# Editing a nanobody against a Solirubrobacterales ABM domain

The site on this ABM domain-containing protein from a Solirubrobacterales bacterium poses a mixed chemical problem. Its helical part interleaves greasy side chains with glutamines, a proline-containing loop follows, and the adjoining strand carries opposite charges close together. A binder has to cover the nonpolar surface without stranding polar groups away from water. All structures and binding effects described here come from computation, not measurement.

Target sequence: MAVGLRIKFEGGTQEQYDALHSHMGVDQNPPQGLIFHSAGPIEGGWGVIDFWQSREAFDRFVQSRLQPALQELGDRTMQTPPDVREFPVHNITKP

Starting nanobody: QVQLVESGGGLVQAGGSLRLSCAASGSTLSLYDMGWYRQAPGKERELVAAIKSSDGSTYYADSVKGRFTISRDNAKNTVYLQMNSLKPEDTAVYYCAAKFVFLPKRYWGQGTQVTVSS

Predicted complex (target, then binder):
């Protein structure tokens, strides 16, 4: 079942996100199972709204790409664990 | 931030089994290394079992190897400790802990009491 993720990095900045996003090469090599990725500033930090074909696909991306990138970048990227709220995706409408 | 709630503790006779649960909210457990700790009366809190977020590899204290099993269910955002062949020395308050991989802080649940009678 496809999942939606509402993610907040408390205190996160555009620079911290850009370092992480470019390091992982997501635009050049999108993770398998990613449906849609969006990110931008929100009150109190940085927000991400993702849709994935399955929770497993997201977890594989976390293990294989996100965690190594966080470790390599250290203090150049997000400095707090993200808040993550998952919801099951019933329907997607595309233009 | 991540919040943890343990359940499944209780009174059990030696040789019995219990399954502890640690339900997480506010974040996803796939981002965290997870552990079960225990603290017996008059002793320091000790690590009992751990499971890494990166590859699912596990660690067990020598005193529980072969008897306890840690597992996770990402769909339910829950970590379990299956405790078999329980002994009176396993009596303790059991705590679930979460650690974001490279940051030092651990997030703790409130604990669940396990009492093993002879």
């Amino acid at each position: 079942m496809a999942v939606g993720l509402r993610i907040k990095f408390e205190g996160g900045t555009q620079e911290q996100y850009d370092a992480l996003h470019s390091h992982m090469g997501v635009d050049q090599n999108p993770p398998q199972g990613l449906i849609f990725h969006s990110a931008g500033p929100i009150e109190g930090g940085w927000g991400v709204i993702d849709f994935w074909q399955s929770r497993e696909a997201f977890d594989r991306f976390v293990q294989s790409r996100l965690q190594p990138a966080l470790q390599e970048l250290g203090d150049r990227t997000m400095q707090t664990p993200p808040d993550v709220r998952e919801f099951p995706v019933h329907n997607i409408t595309k233009p | 931030q991540v919040q943890l709630v343990e359940s499944g503790g209780g009174l059990v006779q030696a040789g019995g089994s219990l399954r502890l649960s640690c339900a997480a909210s506010g974040s996803t457990l796939s981002l965290y290394d997870m552990g079960w700790y225990r603290q017996a009366p008059g002793k320091e809190r000790e690590l009992v079992a751990a499971i890494k977020s990166s590859d699912g590899s596990t660690y067990y204290a020598d005193s529980v190897k072969g008897r306890f099993t840690i597992s996770r269910d990402n769909a339910k955002n829950t970590v379990y400790l299956q405790m078999n062949s329980l002994k009176p020395e396993d009596t303790a308050v059991y705590y679930c802990a979460a650690k974001f991989v490279f940051l030092p802080k651990r997030y703790w649940g409130q604990g669940t009491q396990v009492t093993v009678s002879s």

Numbering is sequential along each chain, not by an antibody scheme. In the starting model, binder CDR1 runs from the target strand at V84 to the helical surface around V62, and CDR2 hydrogen-bonds to target Q63 and Q67. CDR3 covers target L70 and the loop from Q79 to P82. Every edit is to the binder, and each design is built on and compared with the current lead, initially the starting nanobody.

## G26R

G26R is predicted to strengthen binding. The CDR1 glycine offers only a backbone hydrogen bond to target V84. Arginine keeps that bond and lays its side chain against target R85, while binder S30 gains contact with target V62. The added surface plausibly outweighs the repulsion between two positive charges, and this design becomes the current lead.

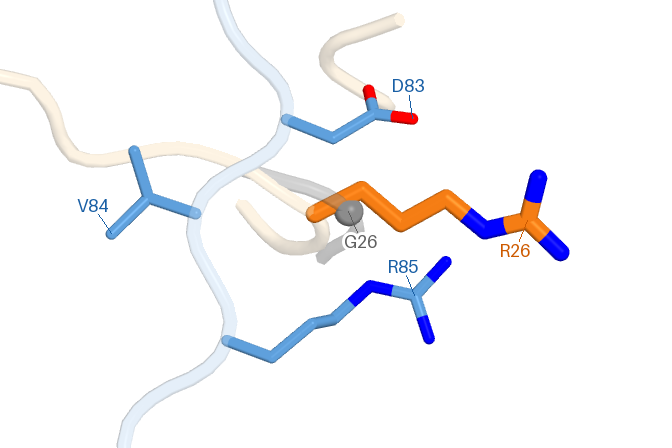
G26R beside target D83, V84 and R85, with the old side chain in gray, the new one in orange and target residues in blue. Only one of the repeated predictions is pictured each time, with dashes for its possible hydrogen bonds; the text goes by what most predictions agree on, which may be fewer bonds.

## F100V

F100V underperforms in silico. In CDR3, the phenylalanine spans target L70, P81 and P82, bridging helix and loop, whereas valine reaches only P81. Both are hydrophobic, so the likely deficit is size. F100 stays.

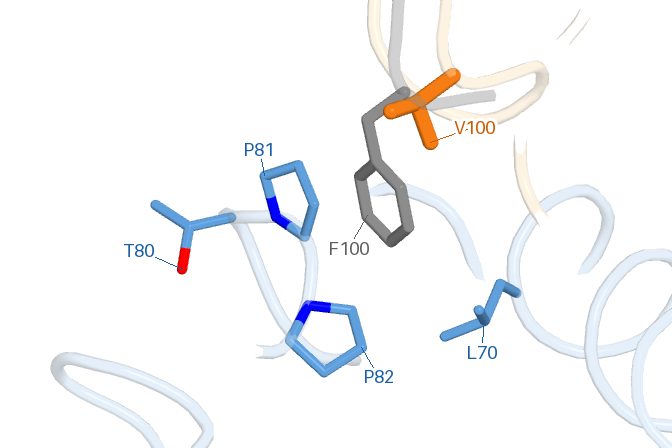
F100V with target L70, T80, P81 and P82.

## R26A

With R26A, the modelled interface deteriorates. Alanine merely grazes the target strand from D83 to R85, losing both the contact with R85 and the backbone bond to V84. Relieving the charge repulsion apparently does not repay the loss of a long side chain, so R26 is kept.

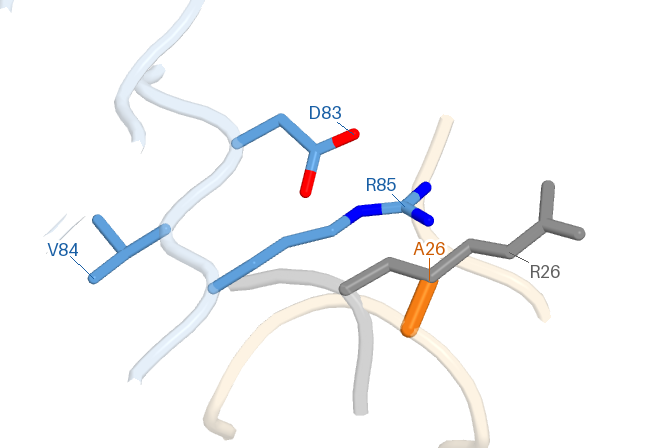
R26A next to target D83, V84 and R85.

## R26G+L103G

R26G+L103G is predicted to weaken binding. Glycine 26 retains the backbone bond to target V84 but gives up R85. In CDR3, L103 only brushes target Q79 to P81 in the current lead, and glycine makes no lasting contact there. Binder F100 also lets go of target L70. Undoing the arginine could explain the decline by itself, leaving the cost of L103G uncertain. Neither edit is kept.

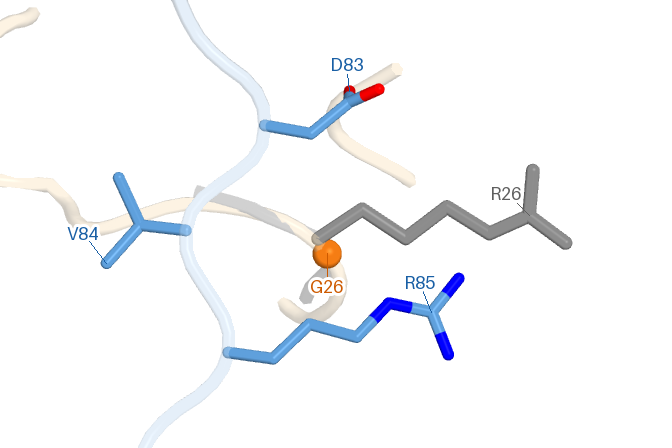
R26G, one edit of the pair, with target D83, V84 and R85.

## S27Q+V101Y

S27Q+V101Y underperforms severely in silico. In the current lead, CDR1 residue S27 hydrogen-bonds to the backbone of target P82 and V84, and CDR3 residue V101 rests against target Q67. The variant cannot be placed reliably, so its contacts are unknown. Either larger side chain might crowd the interface, and the pair is dropped.

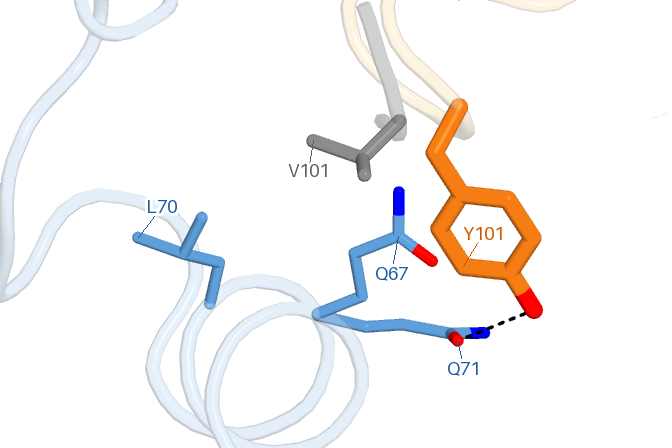
V101Y, one edit of the pair, near target Q67, L70 and Q71.

## L31Y+F100E

The modelled interface deteriorates sharply with L31Y+F100E. Binder L31, in CDR1, touches target V62 and P82, beside the patch that F100 covers. The edits bring a bulky phenol and a carboxylate to this nonpolar surface, and no trustworthy binding pose emerges. This design cannot apportion the damage, and the current lead stands.

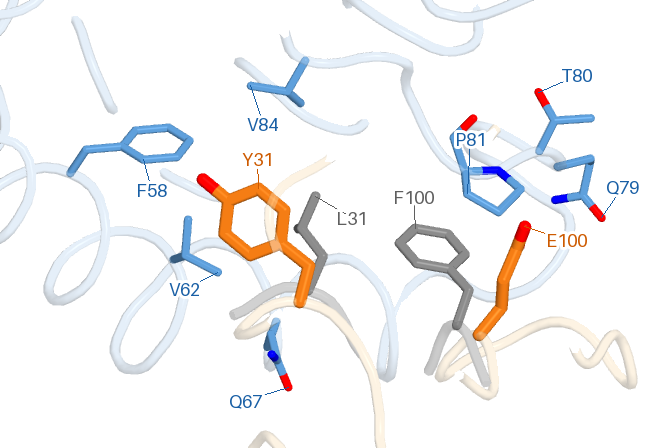
L31Y+F100E laid onto the earlier design's pose, with target residues including F58, V62, Q67 and P81.

## S27R+S53G

S27R+S53G is predicted to weaken binding greatly. It removes the serine hydroxyl that bonds to the backbone of target P82 and the one in CDR2 that bonds to target Q67. The modelled placement becomes too uncertain to read. Lost hydrogen bonds or the bulk of arginine could be responsible, and both serines stay.

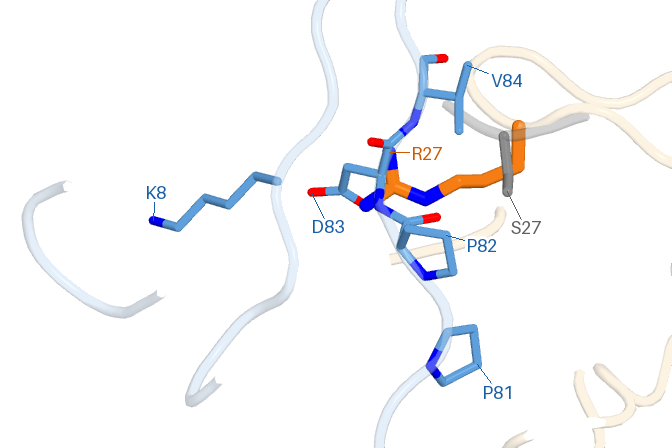
S27R laid onto the earlier design's pose, near target K8 and P81 to V84.

## S27G+F100E

In silico, S27G+F100E underperforms by a wide margin. Glycine removes the hydroxyl directed at the backbone of target P82, while glutamate replaces the ring over target L70, P81 and P82. Again there is no dependable pose, so neither edit can be singled out and neither is adopted.

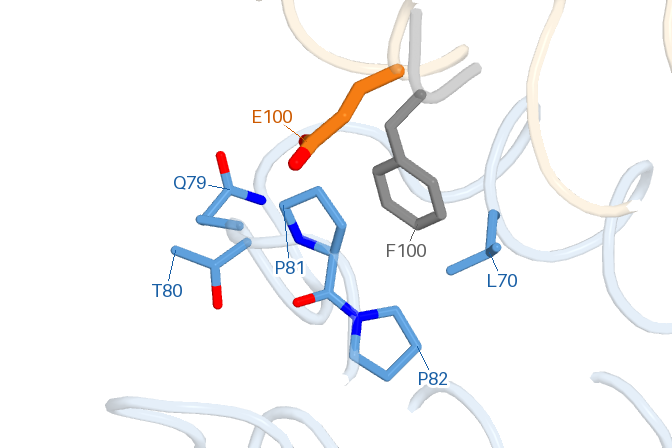
F100E laid onto the earlier design's pose, with target L70 and Q79 to P82.

## S54A

S54A leaves predicted binding essentially unchanged. This CDR2 residue bonds to target Q63 through its backbone, which alanine does equally well. The hydroxyl seems dispensable, but removing it brings no gain, so the current lead keeps S54.

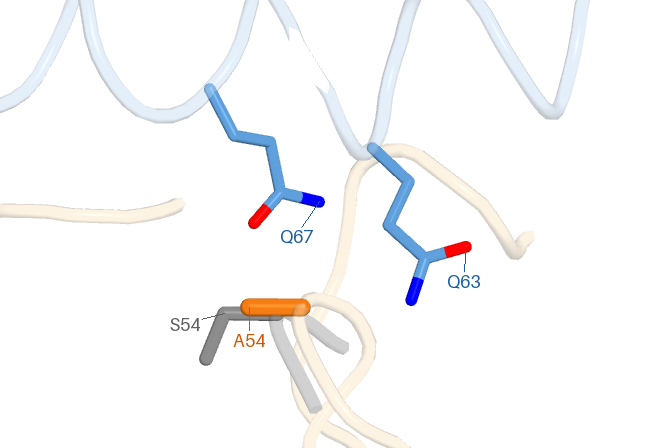
S54A beside target Q63 and Q67.

## S53H+F102M

S53H+F102M underperforms in the modelling. Histidine preserves the hydrogen bond to target Q67 and adds contact with Q63. In CDR3, F102 lies on target L70, Q71 and G74, whereas methionine touches Q67 and Q71, trading the leucine for more polar surroundings. Binder S30 also loses contacts with target D59, V62 and Q67, although others form nearby. The cause could lie with either edit, and both are discarded.

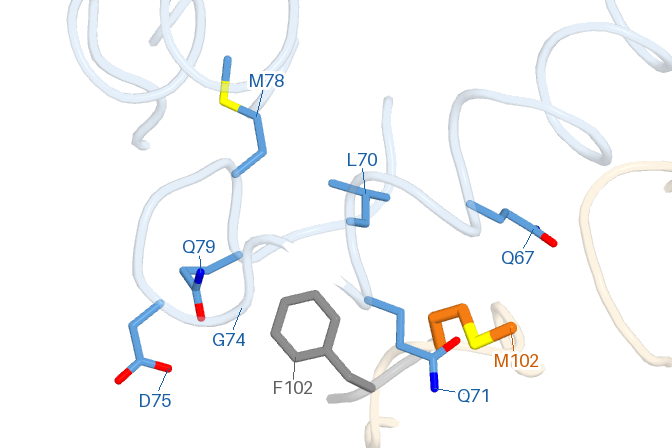
F102M, one edit of the pair, with target residues including Q67, L70, Q71 and G74.

## F100E

F100E alone is predicted to weaken binding drastically. The contacts of phenylalanine with target L70, P81 and P82 give way to a model with no credible placement. Burying a carboxylate against leucine and proline would cost hydration with no countercharge in return, which may explain why glutamate fares worse than valine. This edit suffices to account for both earlier pairs containing it, so L31Y and S27G remain unjudged. F100 is retained.

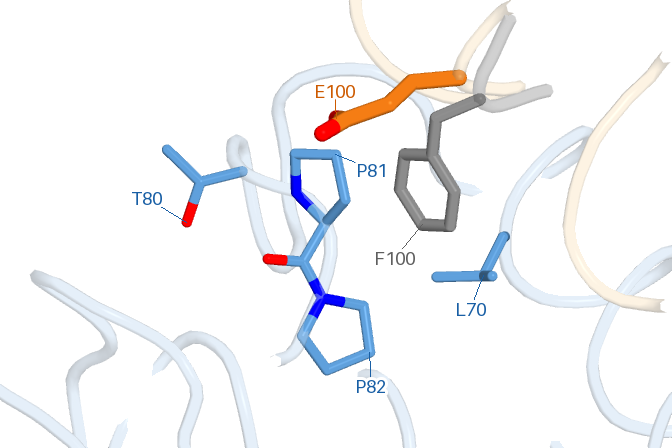
F100E laid onto the earlier design's pose, facing target L70, T80, P81 and P82.

## S27F

The modelled interface deteriorates under S27F. Serine's hydrogen bonds to target P82 and V84 disappear, and the ring only skims those residues and target R55. Binder T28 and S30 also lose their bonds to target R55 and D59, respectively. A large side chain here seems to disturb CDR1 without finding a surface of its own, and S27 stays.

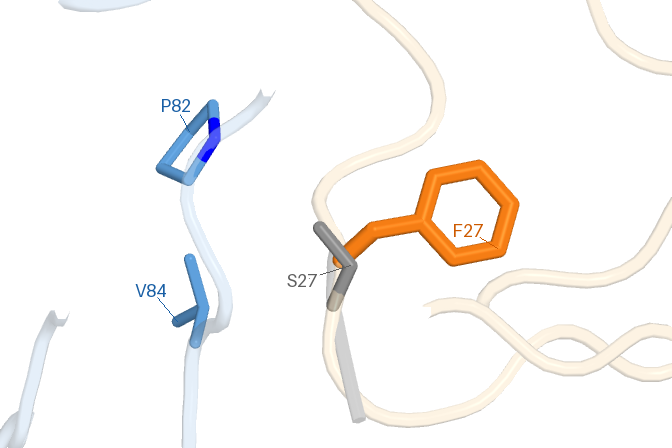
S27F near target P82 and V84.

## T28I

T28I outperforms the current lead in silico. The CDR1 threonine hydrogen-bonds to target R55 and touches F58. Isoleucine gives up that bond but nestles among target F58, V62 and V84. Binder L31 now reaches target Q67 and L70, and R26 meets target D83, forming a salt bridge. Binder S27 and S30 lose hydrogen bonds to target P82 and D59, suggesting that filling this nonpolar patch is worth more than those polar links. The current lead now carries G26R+T28I.

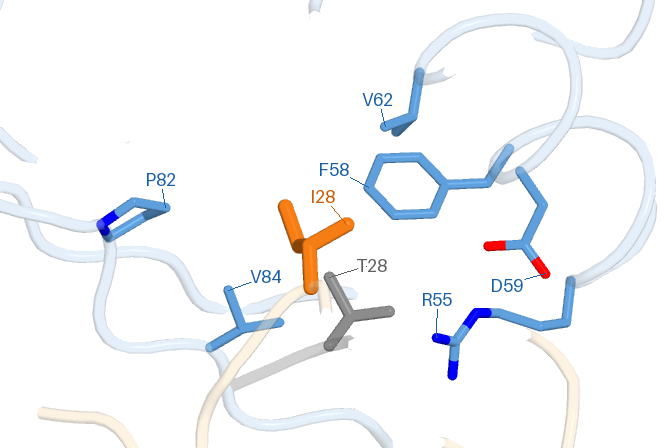
T28I among target F58, V62 and V84, with R55, D59 and P82 nearby.

## R26V+S53N

R26V+S53N is predicted to weaken binding substantially. Valine makes no persistent target contact, forfeiting arginine's salt bridge to target D83 and its backbone bond to V84. Asparagine keeps the hydrogen bond that S53 makes to target Q67. The contacts point toward position 26, in line with R26A, but S53N is not cleared. Neither edit carries forward.

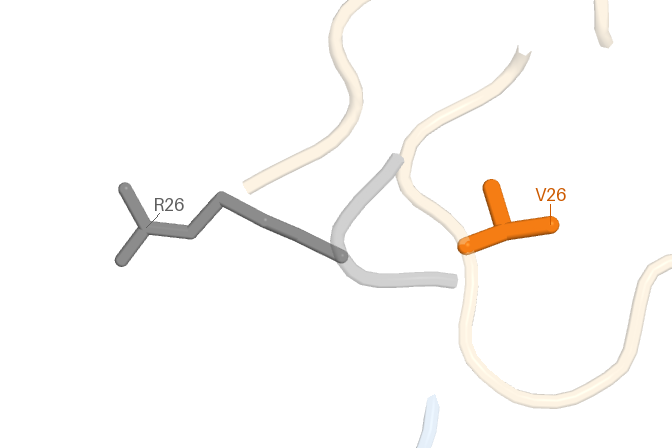
R26V with the old binder laid onto the new pose, where no target residue is close enough to be drawn.

## F102P

F102P underperforms in silico. In the current lead, the phenylalanine covers target L70, G74 and T77, while proline holds only L70. Farther away, binder R26 loses its packing against target D83 and I28 leaves target V62, though some CDR1 hydrogen bonds return. In this setting the smaller ring apparently covers too little, and the edit is set aside.

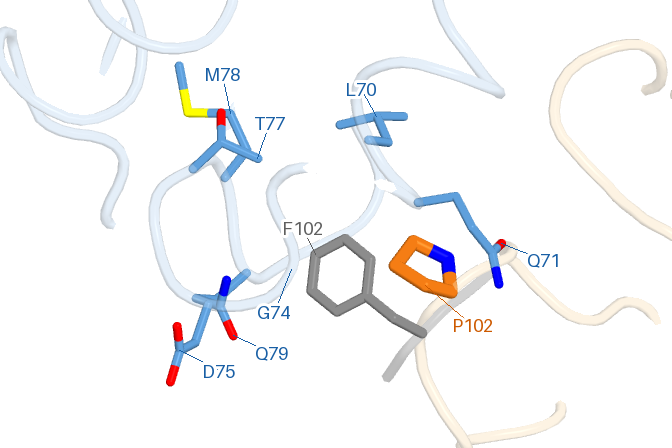
F102P with target residues including L70, G74, T77 and Q79.

## L103S

With L103S, the modelled interface deteriorates markedly. Leucine lies along target Q79, T80 and P81 in the current lead, but serine makes only glancing contact with Q79. Binder R26 also loses its salt bridge to target D83. The likely problem is that nonpolar cover is removed while the hydroxyl finds no partner. The current lead is unchanged.

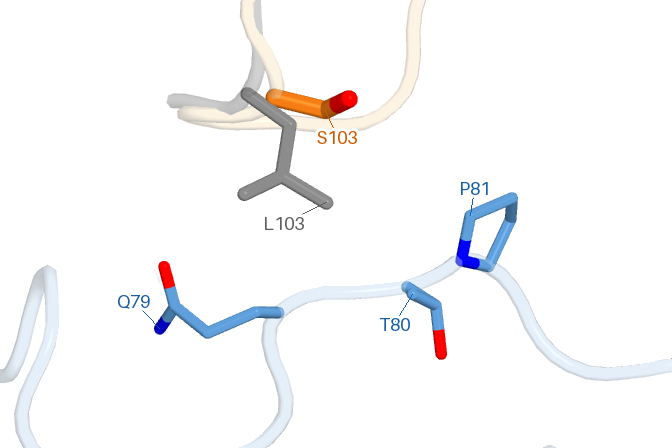
L103S beside target Q79, T80 and P81.

## L31T+F102R

L31T+F102R is predicted to weaken binding. Binder L31 spans target V62, L66, Q67 and L70, whereas threonine keeps V62 and makes a backbone bond to Q67. Arginine abandons phenylalanine's place on target L70, G74 and T77 to touch Q67 and hydrogen-bond to Q71. The binder shifts, and R26 loses its backbone bond to target V84. The new polar links seem poor compensation for lost hydrophobic contact, though the edits cannot be separated. Both are dropped.

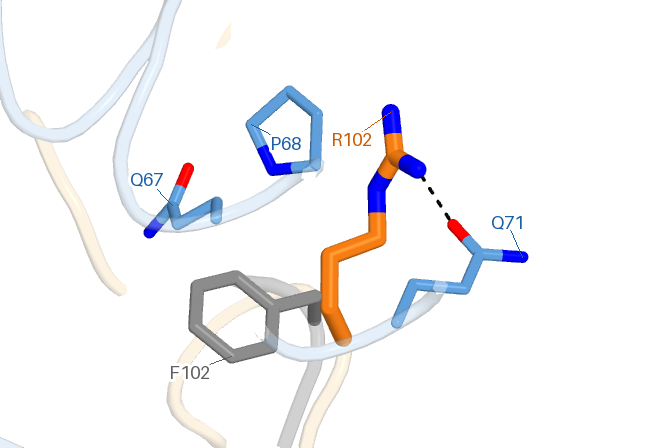
F102R with the old binder laid onto the new pose, near target Q67, P68 and Q71.

## F102P+L103S

F102P+L103S outperforms the current lead in silico, although each edit underperforms alone. Proline now covers target L70, G74 and T77, as phenylalanine did, and adds a backbone hydrogen bond to target Q79. Serine replaces leucine's broad contact along the target loop with a closer focus on Q79, touching it and bonding to its backbone. Binder F100 also reaches target Q79, while V101 leaves target Q67.

Neither single edit produces these bonds to Q79. Proline plausibly constrains CDR3 into a shape that aims the serine at the loop, while removing leucine makes room for that shape. Both edits carry forward.

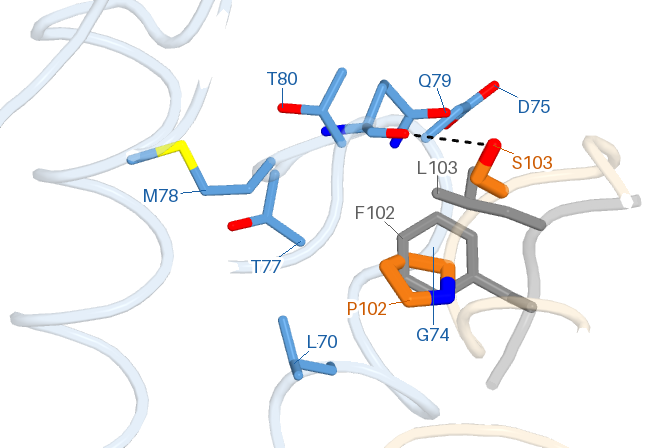
F102P+L103S with target residues including L70, G74, T77, Q79 and T80.

## What this target wants from a binder

The best design overall is G26R+T28I+F102P+L103S. It is predicted to bind far more strongly than the starting nanobody, and its interface is modelled with confidence.

Final nanobody: QVQLVESGGGLVQAGGSLRLSCAASRSILSLYDMGWYRQAPGKERELVAAIKSSDGSTYYADSVKGRFTISRDNAKNTVYLQMNSLKPEDTAVYYCAAKFVPSPKRYWGQGTQVTVSS

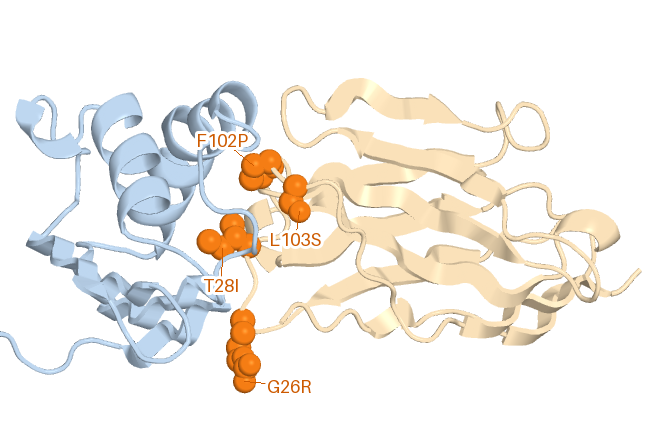
The whole final complex, with the target in pale blue, the binder in pale orange and side chains that differ from the start as orange spheres.

The predictions favor a hydrophobic center. Binder position 100 suits a large aromatic ring bridging target L70 and the P81–P82 loop, and position 28 suits a branched aliphatic side chain among target F58, V62 and V84. Binder L31 covers target V62, L66, L70 and P82, while Y32 and Y107 flank target P81, though no design isolates their contributions.

At the edges, the models favor well-placed polar groups. Arginine at binder position 26 pairs with target D83 and bonds to the V84 backbone despite the nearby charge of R85. Serine remains the best-supported choice at binder position 27 and at 53, where it bonds to target Q67, while position 54 tolerates alanine. At binder positions 102 and 103, proline and serine work as a unit to engage target Q79.

The predictions argue against shrinking F100 or giving it a negative charge, shortening R26, placing a bulky ring at position 27, and introducing either F102P or L103S without the other.